# Reading a Helical Site: A Minibinder Against a Sigma Factor

Target, an ECF-subfamily RNA polymerase sigma-70 factor from Flavobacteriaceae: MKIKSIRHSVIPSEDLFLFEQIQEGDTKALDVFFKKYYDKLCRFGVLFESNIHVIEEKVDDVFIQLWSNRDQLNKIKNPKSYIYAILKNDLLRIKNNYQTRPLQNDDQLNSSSLYPSIEDEIIANEQKEINKNVIKNVLESIPKRTRQIFEMSRIDGFKYKEISELLDITPKTVENHIGLALRHISSNVSKLK
Starting binder, a 63-residue minibinder: MKTKEERIAAYRQSFEQAREFIRYLREDGSYSPLERSVIRTRERKALASGDPEVIAAFREAVA

The two are predicted to dock like this:
């Protein structure tokens, strides 16, 4: 049978390599994988949970589960999608099971500085002298769900099909959100010239 | 609403899982970034409960 050495001809094989090392018991590989994905998972978790402390706890749980089940990692063809799906499911299960959330966690957190943001990426990649306030205003004009889907594509590197599967929406809906985000950004950033 | 005993038991289980994980990964005697994150999130959870029995259970688990 012909197998496909496929989606990993360029960059993606790093994650599969890390999974192979983790399966062999390499704790340093787990550390690398944790550092690579921790902030990305926390940002993704905001789609499902408003309490950042709950998100951070459940992100840790993803890696604890990964390590506990490390003998099975050779069965996972897409490590990134796998850990995102675990987090989504854990956060959705909490909403079904918990009645109350600690209010101190929400009140103690000013979340604007906790995660890498699309604003910082745009400034770093596109314009040397873009005013940060203008970029913030442009991105705030984008609906929250559209902005988050855009971030999944541009920051987290998900393909439209992967976003579609993670969020349980059609690939066309993903495409429409990305297009809307790009139109907003292009229209408003061009005014900065 | 869960009873007080059920809540405390759930916290203890969470802390024991963290302790077993940390112990398993401490081959060189230091905490990895993941271990430090787990300790931090569990401590925060214990403190946010506002329950002295939960806080004591956490401190016992990480001692």
């Amino acid at each position: 049978m012909k197998i496909k050495s496929i989606r990993h001809s360029v960059i993606p094989s790093e994650d599969l390599f890390l999974f192979e090392q983790i399966q062999e018991g390499d704790t340093k590989a787990l550390d690398v994988f944790f550092k690579k994905y921790y902030d990305k998972l926390c940002r993704f978790g905001v789609l499902f949970e408003s309490n950042i402390h709950v998100i951070e706890e459940k992100v840790d749980d993803v890696f604890i589960q990964l390590w506990s089940n490390r003998d099975q990692l050779n069965k996972i063809k897409n490590p990134k999608s796998y850990i995102y799906a675990i987090l989504k499911n854990d956060l959705l299960r909490i909403k079904n099971n918990y009645q109350t959330r600690p209010l101190q966690n929400d009140d103690q957190l000013n979340s604007s500085s906790l995660y890498p943001s699309i604003e910082d990426e745009i400034i770093a990649n596109e314009q040397k002298e873009i005013n940060k306030n203008v970029i913030k205003n442009v991105l705030e004009s984008i609906p929250k769900r559209t902005r988050q889907i855009f971030e999944m594509s541009r920051i987290d590197g998900f393909k439209y099909k992967e976003i579609s599967e993670l969020l349980d929406i059609t690939p066309k809906t993903v495409e429409n959100h990305i297009g809307l985000a790009l139109r907003h950004i292009s229209s408003n950033v061009s005014k900065l010239k | 609403m869960k009873t007080k005993e059920e809540r405390i038991a759930a916290y203890r289980q969470s802390f024991e899982q963290a302790r077993e994980f940390i112990r398993y990964l401490r081959e060189d005697g230091s905490y990895s970034p993941l271990e430090r994150s787990v300790i931090r999130t569990r401590e925060r959870k214990a403190l946010a409960s506002g329950d002295p029995e939960v806080i004591a259970a956490f401190r016992e688990a990480v001692a």

Sigma factors guide RNA polymerase to the promoters where transcription begins. The site on this one is built from helices and has two characters. Leu30, Phe34, Phe63, Ile64 and Trp67 of the target offer a greasy surface, while its Asp31, Glu56, Glu57, Asp60 and Asp61 supply negative charge. The starting binder meets it with two helices. Its Phe21, Tyr24 and Leu25 on helix 1 lie near the target's Trp67, and on helix 2 its Arg42, Arg44 and Lys45 form salt bridges with the target's Asp61, Glu56 and Glu57.

The structures are models, and whether each change helps or hurts binding is likewise a computed prediction that no experiment has checked. Each variant below is compared with the reference, meaning the best design so far.

## 1. Positions 24, 33 and 34

What happens with aspartate in place of Tyr24, alanine in place of Pro33 and valine in place of Leu34? In the starting design, Tyr24 touches the target's Trp67 and Arg70 and hydrogen-bonds to Arg70. Pro33 contacts Asp31, Phe34 and Lys35, and Leu34 reaches Leu30, Phe34 and Phe63.

The modelled interaction gets stronger, and this variant becomes the reference. Asp24 now hydrogen-bonds to the target's Trp67, while Ala33 and Val34 both make backbone hydrogen bonds to its Asp31. Smaller side chains may allow a closer fit along helix 2, but the three changes arrive together and none can be credited alone.

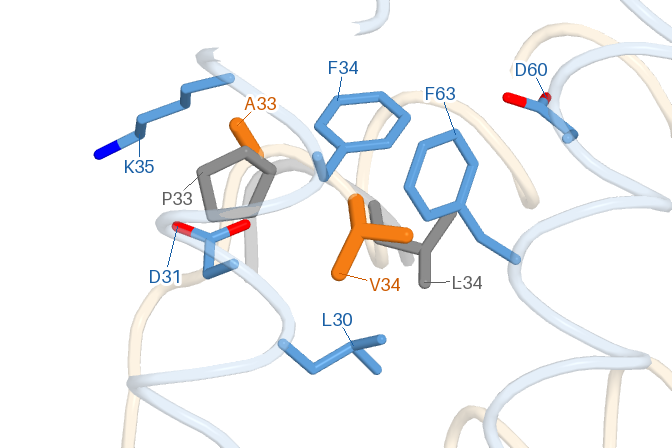
Valine in place of Leu34 and alanine in place of Pro33 on the binder, old side chains gray and new ones orange, with the target's Leu30, Asp31, Phe34, Lys35, Asp60 and Phe63 in blue. Throughout, dashed lines are the polar contacts of just the one model drawn; the text goes by what most predictions agree on, which may be fewer bonds.

## 2. Positions 33, 37 and 41

Can helix 2 take histidine in place of Ala33, glutamate in place of Ser37 and tyrosine in place of Thr41? In the reference, Ala33 sits against the target's Phe34 and Lys35, with its backbone bonded to Asp31. Ser37 touches Phe34 and hydrogen-bonds to Asp60. Thr41 also hydrogen-bonds to Asp60, and lies against Glu56 and Glu57.

The combination is computed to be strongly unfavorable, so the reference stays. The model no longer places the binder reliably, leaving no new contacts to read. Glu37 would bring negative charge toward the target's Asp60, a likely problem, though the bundle cannot show which change does the damage.

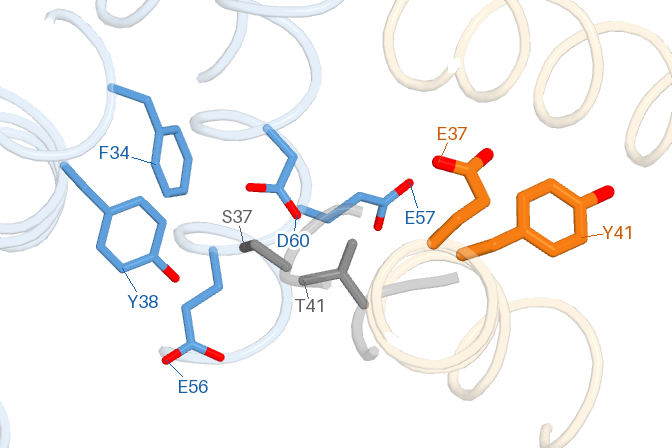
Tyrosine in place of Thr41 and glutamate in place of Ser37, laid onto the earlier design's pose, with the target's Phe34, Tyr38, Glu56, Glu57 and Asp60.

## 3. Position 24

Now a single change on helix 1: proline in place of Asp24, the residue that touches the target's Trp67 and hydrogen-bonds to it. Is that bond worth keeping?

Apparently not, since the modelled interaction gets stronger without it. Proline carries forward into the reference. It makes only slight contact with Trp67, so the contacts themselves do not explain the gain. One possible reason is that a charged side chain is poorly suited to a place beside a large aromatic ring.

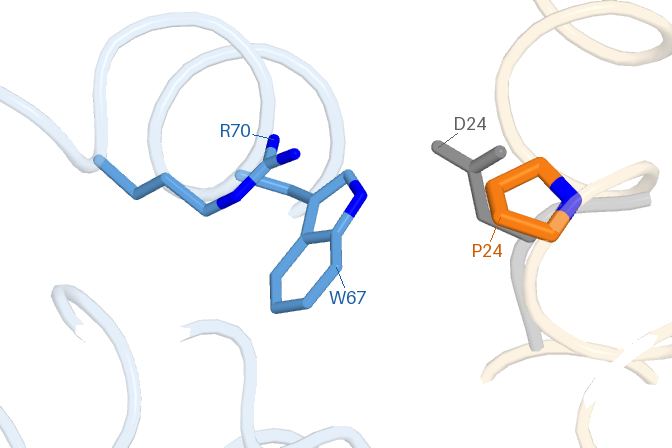
Proline in place of Asp24, with the target's Trp67 and Arg70.

## 4. Position 11

Tyr11 lies on helix 1 and has no steady contact with the target. Does histidine in its place matter?

The variant is predicted to bind less well, and the reference keeps Tyr11. His11 has no steady target contact either, so the interface offers no explanation.

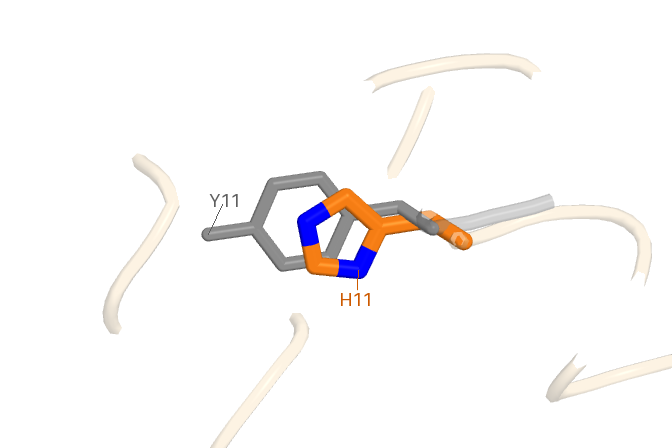
Histidine in place of Tyr11, with no target residue close enough to be drawn.

## 5. Position 17

Gln17, also on helix 1, makes no steady contact with the target. Could arginine in its place find a partner on this acidic surface?

The modelled interaction is essentially unchanged, and the reference stands. Arg17 only grazes the target's Asp61 and Ile64, while a hydrogen bond between the binder's Asp28 and the target's Thr27 disappears. So light a contact probably adds little, even with opposite charges nearby.

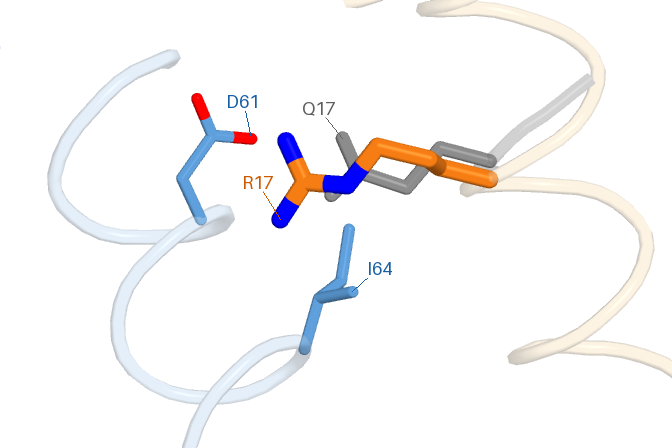
Arginine in place of Gln17, with the target's Asp61 and Ile64.

## 6. Position 32

Ser32 sits in the loop between the helices and rests against the target's Asp31. What would phenylalanine do there?

This variant is computed to be favorable and becomes the reference. Phe32 touches the target's Thr27 and Lys28 as well as Asp31, although Asp28 of the binder again loses its hydrogen bond to Thr27. The larger side chain probably helps by covering more of the target.

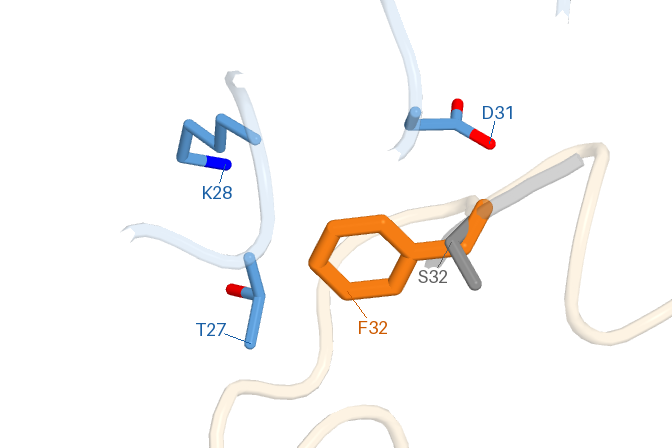
Phenylalanine in place of Ser32, with the target's Thr27, Lys28 and Asp31.

## 7. Position 24 again

With Phe32 in place, does position 24 still prefer the same residue? This variant puts aspartate in place of Pro24, which now lies against the target's Trp67.

The modelled interaction gets weaker, so Pro24 stays in the reference. Asp24 recovers its hydrogen bond to Trp67 and still touches the ring, but the binder's Phe21 loses contact with the target's Phe63. As before, a charge beside the aromatic ring may cost more than the bond returns.

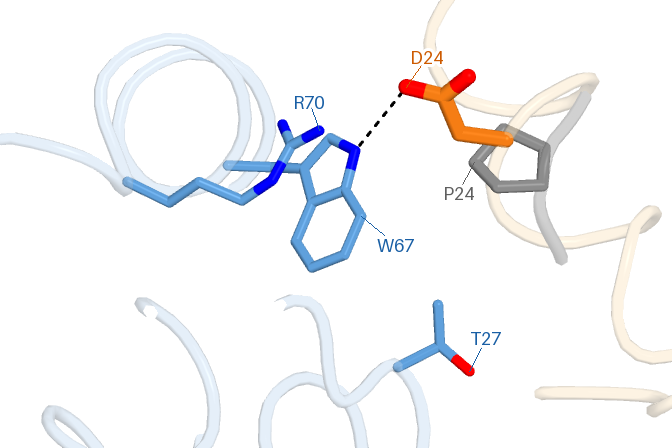
Aspartate in place of Pro24, with the target's Thr27, Trp67 and Arg70.

## 8. Position 44

Arg44 on helix 2 forms a salt bridge with the target's Glu56 and both touches and hydrogen-bonds to His53. Can alanine replace it?

The predicted loss is large, and the reference keeps Arg44. The model finds no dependable placement for the variant. Alanine has neither the charge nor the reach to replace those interactions, which is the likely reason.

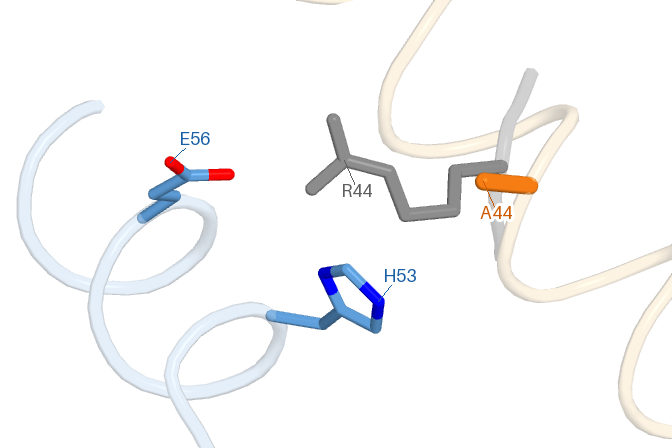
Alanine in place of Arg44, laid onto the earlier design's pose, with the target's His53 and Glu56.

## 9. Position 34

Val34 touches the target's Phe34, and its backbone hydrogen-bonds to Asp31. Would phenylalanine, with more surface to offer, do better?

It is computed to be far less favorable, and Val34 remains. Yet Phe34 of the binder gains contacts, reaching the target's Leu30, Phe34, Asp60, Phe63 and Ile64 and keeping the backbone bond to Asp31. Meanwhile helix 1 gives ground: Phe21 loses Phe63, Pro24 loses Trp67 and Leu25 loses Thr27. The ring is probably too bulky for both helices to stay well seated.

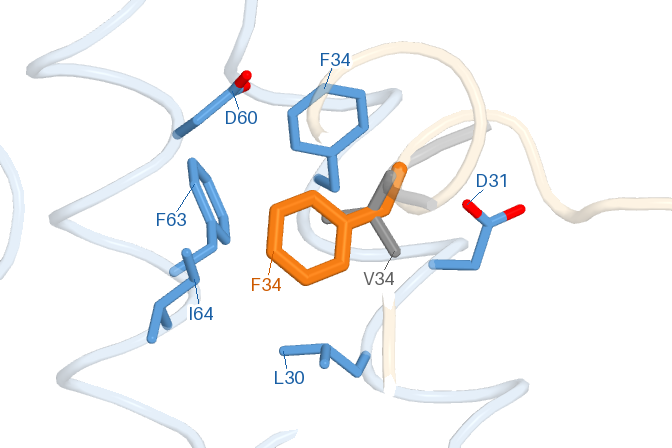
Phenylalanine in place of Val34, with the target's Leu30, Asp31, Phe34, Asp60, Phe63 and Ile64.

## 10. Positions 2, 17 and 24

Consider leucine in place of Lys2, arginine in place of Gln17 and aspartate in place of Pro24, all at once. Of the three old residues, only Pro24 touches the target, at Trp67.

The modelled interaction weakens, and the reference is unchanged. Leu2 finds no steady contact, Arg17 brushes Ile64, Gln65 and Ser68, and Asp24 bonds to Trp67 while Phe21 loses Phe63. Asp24 is a plausible cause, having been predicted to be unfavorable by itself, but this trial does not separate the three.

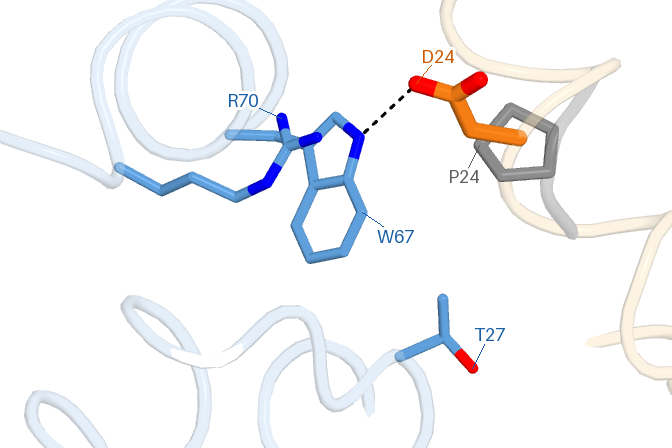
Aspartate in place of Pro24, with the target's Thr27, Trp67 and Arg70.

## 11. Position 14

Ser14 on helix 1 has no steady contact with the target. What follows from aspartate in its place?

Almost nothing: predicted binding stays about level, and the reference keeps Ser14. Asp14 comes near the target's Glu57 and Asp61, which share its negative charge. Any repulsion is probably too weak at this edge to register.

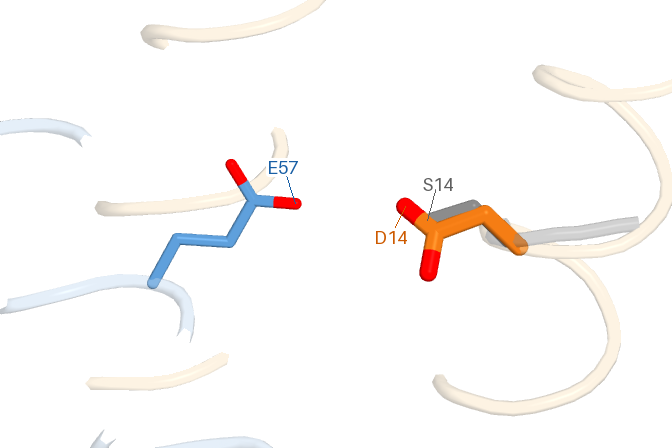
Aspartate in place of Ser14, with the target's Glu57.

## 12. Position 32 again

How much does Phe32 contribute? Alanine in its place tests the contacts with the target's Thr27, Lys28 and Asp31.

The variant is computed to be unfavorable, so Phe32 stays. Ala32 keeps only Asp31, though the binder's Asp28 regains its hydrogen bond to Thr27. Lost surface is the likely reason.

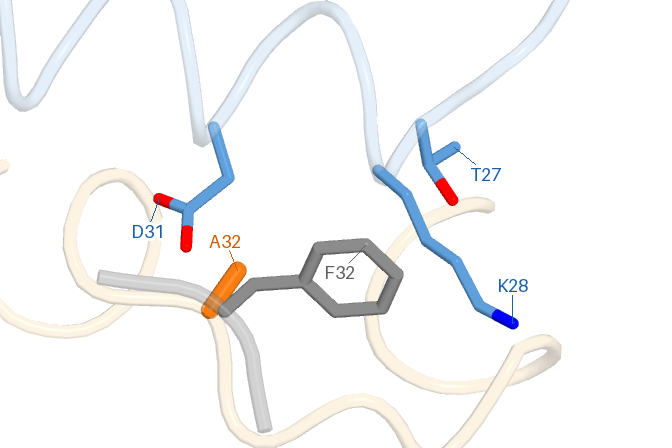
Alanine in place of Phe32, with the target's Thr27, Lys28 and Asp31.

## 13. Positions 28, 32 and 33

Next come arginine in place of Asp28, valine in place of Phe32 and tryptophan in place of Ala33. Asp28 forms a salt bridge with the target's Lys28, Phe32 covers Thr27, Lys28 and Asp31, and Ala33 touches Phe34 and Lys35 with its backbone bonded to Asp31.

Together they weaken the modelled interaction severely, and the reference holds. Arg28 bonds to the backbone of the target's Gly25 and touches Thr27, Val32 keeps only Asp31, and Trp33 retains the old contacts and adds Asp31. Elsewhere, Phe21 loses Phe63 and Pro24 loses Trp67. Swapping a negative charge for a positive one near Lys28 probably hurts, but its share is unknown.

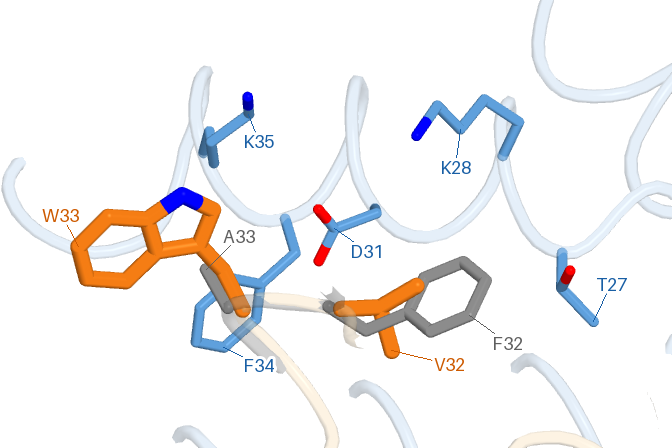
Tryptophan in place of Ala33 and valine in place of Phe32, with the target's Thr27, Lys28, Asp31, Phe34 and Lys35.

## 14. Position 37

Ser37 touches the target's Phe34 and hydrogen-bonds to Asp60. Does helix 2 accept proline there?

The variant is predicted to be much worse, and Ser37 stays. No reliable placement emerges from the model. Proline lacks serine's hydroxyl group, so the bond to Asp60 could not be kept in the same way.

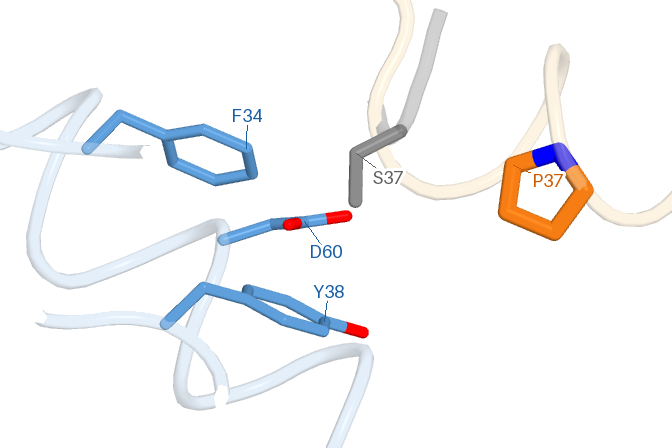
Proline in place of Ser37, laid onto the earlier design's pose, with the target's Phe34, Tyr38 and Asp60.

## 15. Position 44 again

Alanine removed both length and charge from Arg44. Would glutamine, still polar and fairly long, be enough to serve the target's His53 and Glu56?

No: the computed loss is again large, and Arg44 remains. This binder, too, has no well-defined pose. Glutamine carries no charge, so it cannot form the salt bridge with Glu56, which probably matters here.

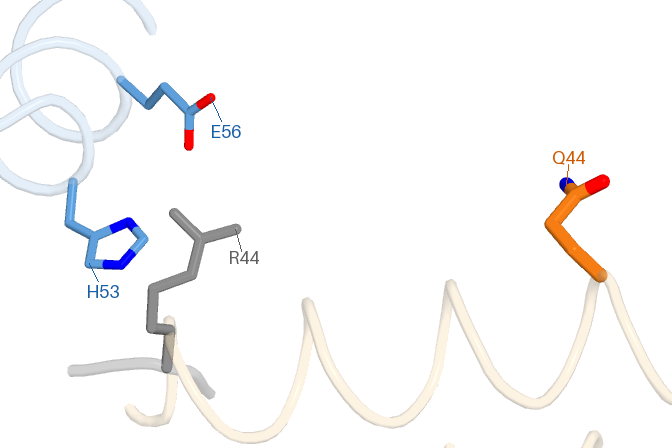
Glutamine in place of Arg44, laid onto the earlier design's pose, with the target's His53 and Glu56.

## 16. Position 21

Phe21 on helix 1 touches the target's Leu30, Phe63, Ile64 and Trp67. What if threonine takes its place?

The modelled interaction becomes far weaker, and the reference keeps Phe21. Thr21 holds on to Ile64 alone, and the neighboring Pro24 loses Trp67. A small, partly polar side chain is probably a poor match for this greasy surface.

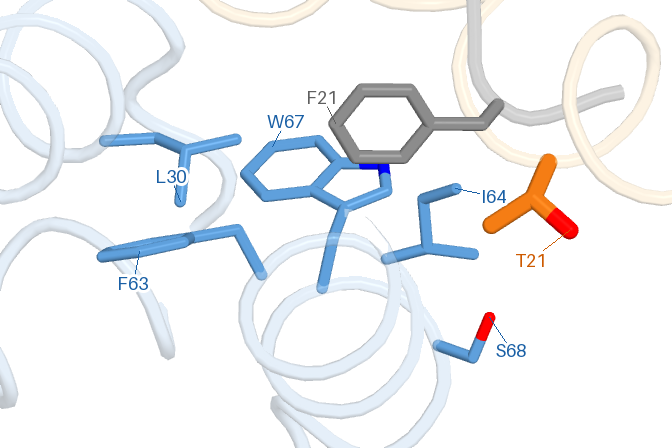
Threonine in place of Phe21, with the target's Leu30, Phe63, Ile64, Trp67 and Ser68.

## 17. Position 34 again

Val34 still touches the target's Phe34 and bonds through its backbone to Asp31. Could arginine exploit the acidic residue?

It is computed to be strongly unfavorable, and Val34 stays. The model gives no trustworthy position for the variant. A long, charged side chain likely fits badly among the target's hydrophobic residues, even with Asp31 close by.

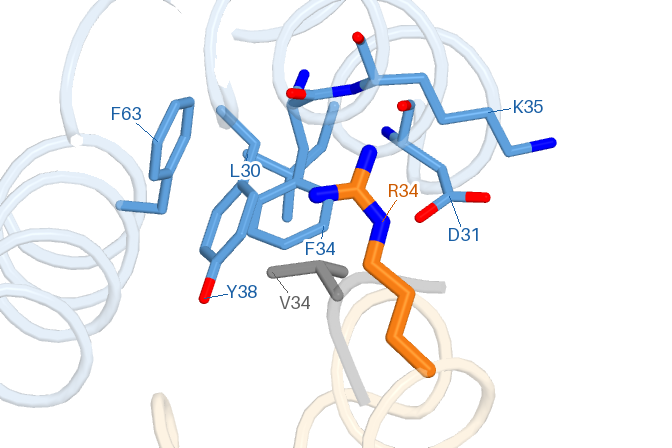
Arginine in place of Val34, laid onto the earlier design's pose, with the target's Leu30, Asp31, Phe34, Lys35, Tyr38 and Phe63.

## The design that remains

The best design is the reference that has stood since Phe32 was added. It differs from the start by Pro24, Phe32, Ala33 and Val34, and its predicted binding is far stronger.

Final binder: MKTKEERIAAYRQSFEQAREFIRPLREDGSYFAVERSVIRTRERKALASGDPEVIAAFREAVA

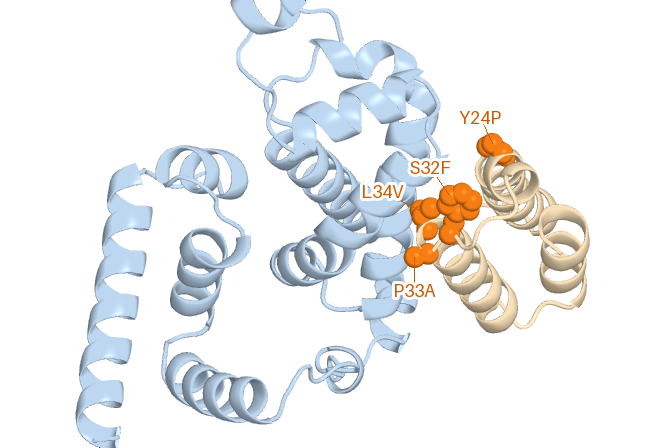
The whole final complex, target pale blue and binder pale orange, with the side chains that differ from the start as orange spheres.

## What this target wants from a binder

The predictions favor a large aromatic at position 21, set against the target's Leu30, Phe63, Ile64 and Trp67. At position 24 they prefer proline to aspartate, even though aspartate gains a hydrogen bond; proline and the original tyrosine were never compared directly. In the loop, position 32 favors phenylalanine over both serine and alanine.

Helix 2 needs a compact hydrophobic residue at position 34, where valine is favored over phenylalanine and arginine. Alanine suits position 33, but the evidence there comes only from combined changes. Serine at 37 should stay: proline is predicted to be costly, and glutamate appeared only in a failing combination. The same caution covers tyrosine at 41 and arginine at 28.

The target's acidic patch calls for positive charge. Arg44 is the tested case, since neither alanine nor glutamine replaces it in the predictions. Arg42 and Lys45 form similar salt bridges and are sensible to keep, though neither was varied.

Avoid, then, bulk at position 34, lost aromatic surface at 21 and 32, and lost charge at 44. Do not judge a change by its number of contacts alone: phenylalanine at 34 gained several and was still predicted to be much worse. Positions away from the interface deserve care as well, because changes at 14 and 17 made little predicted difference, while histidine at 11 was unfavorable for reasons the contacts do not reveal.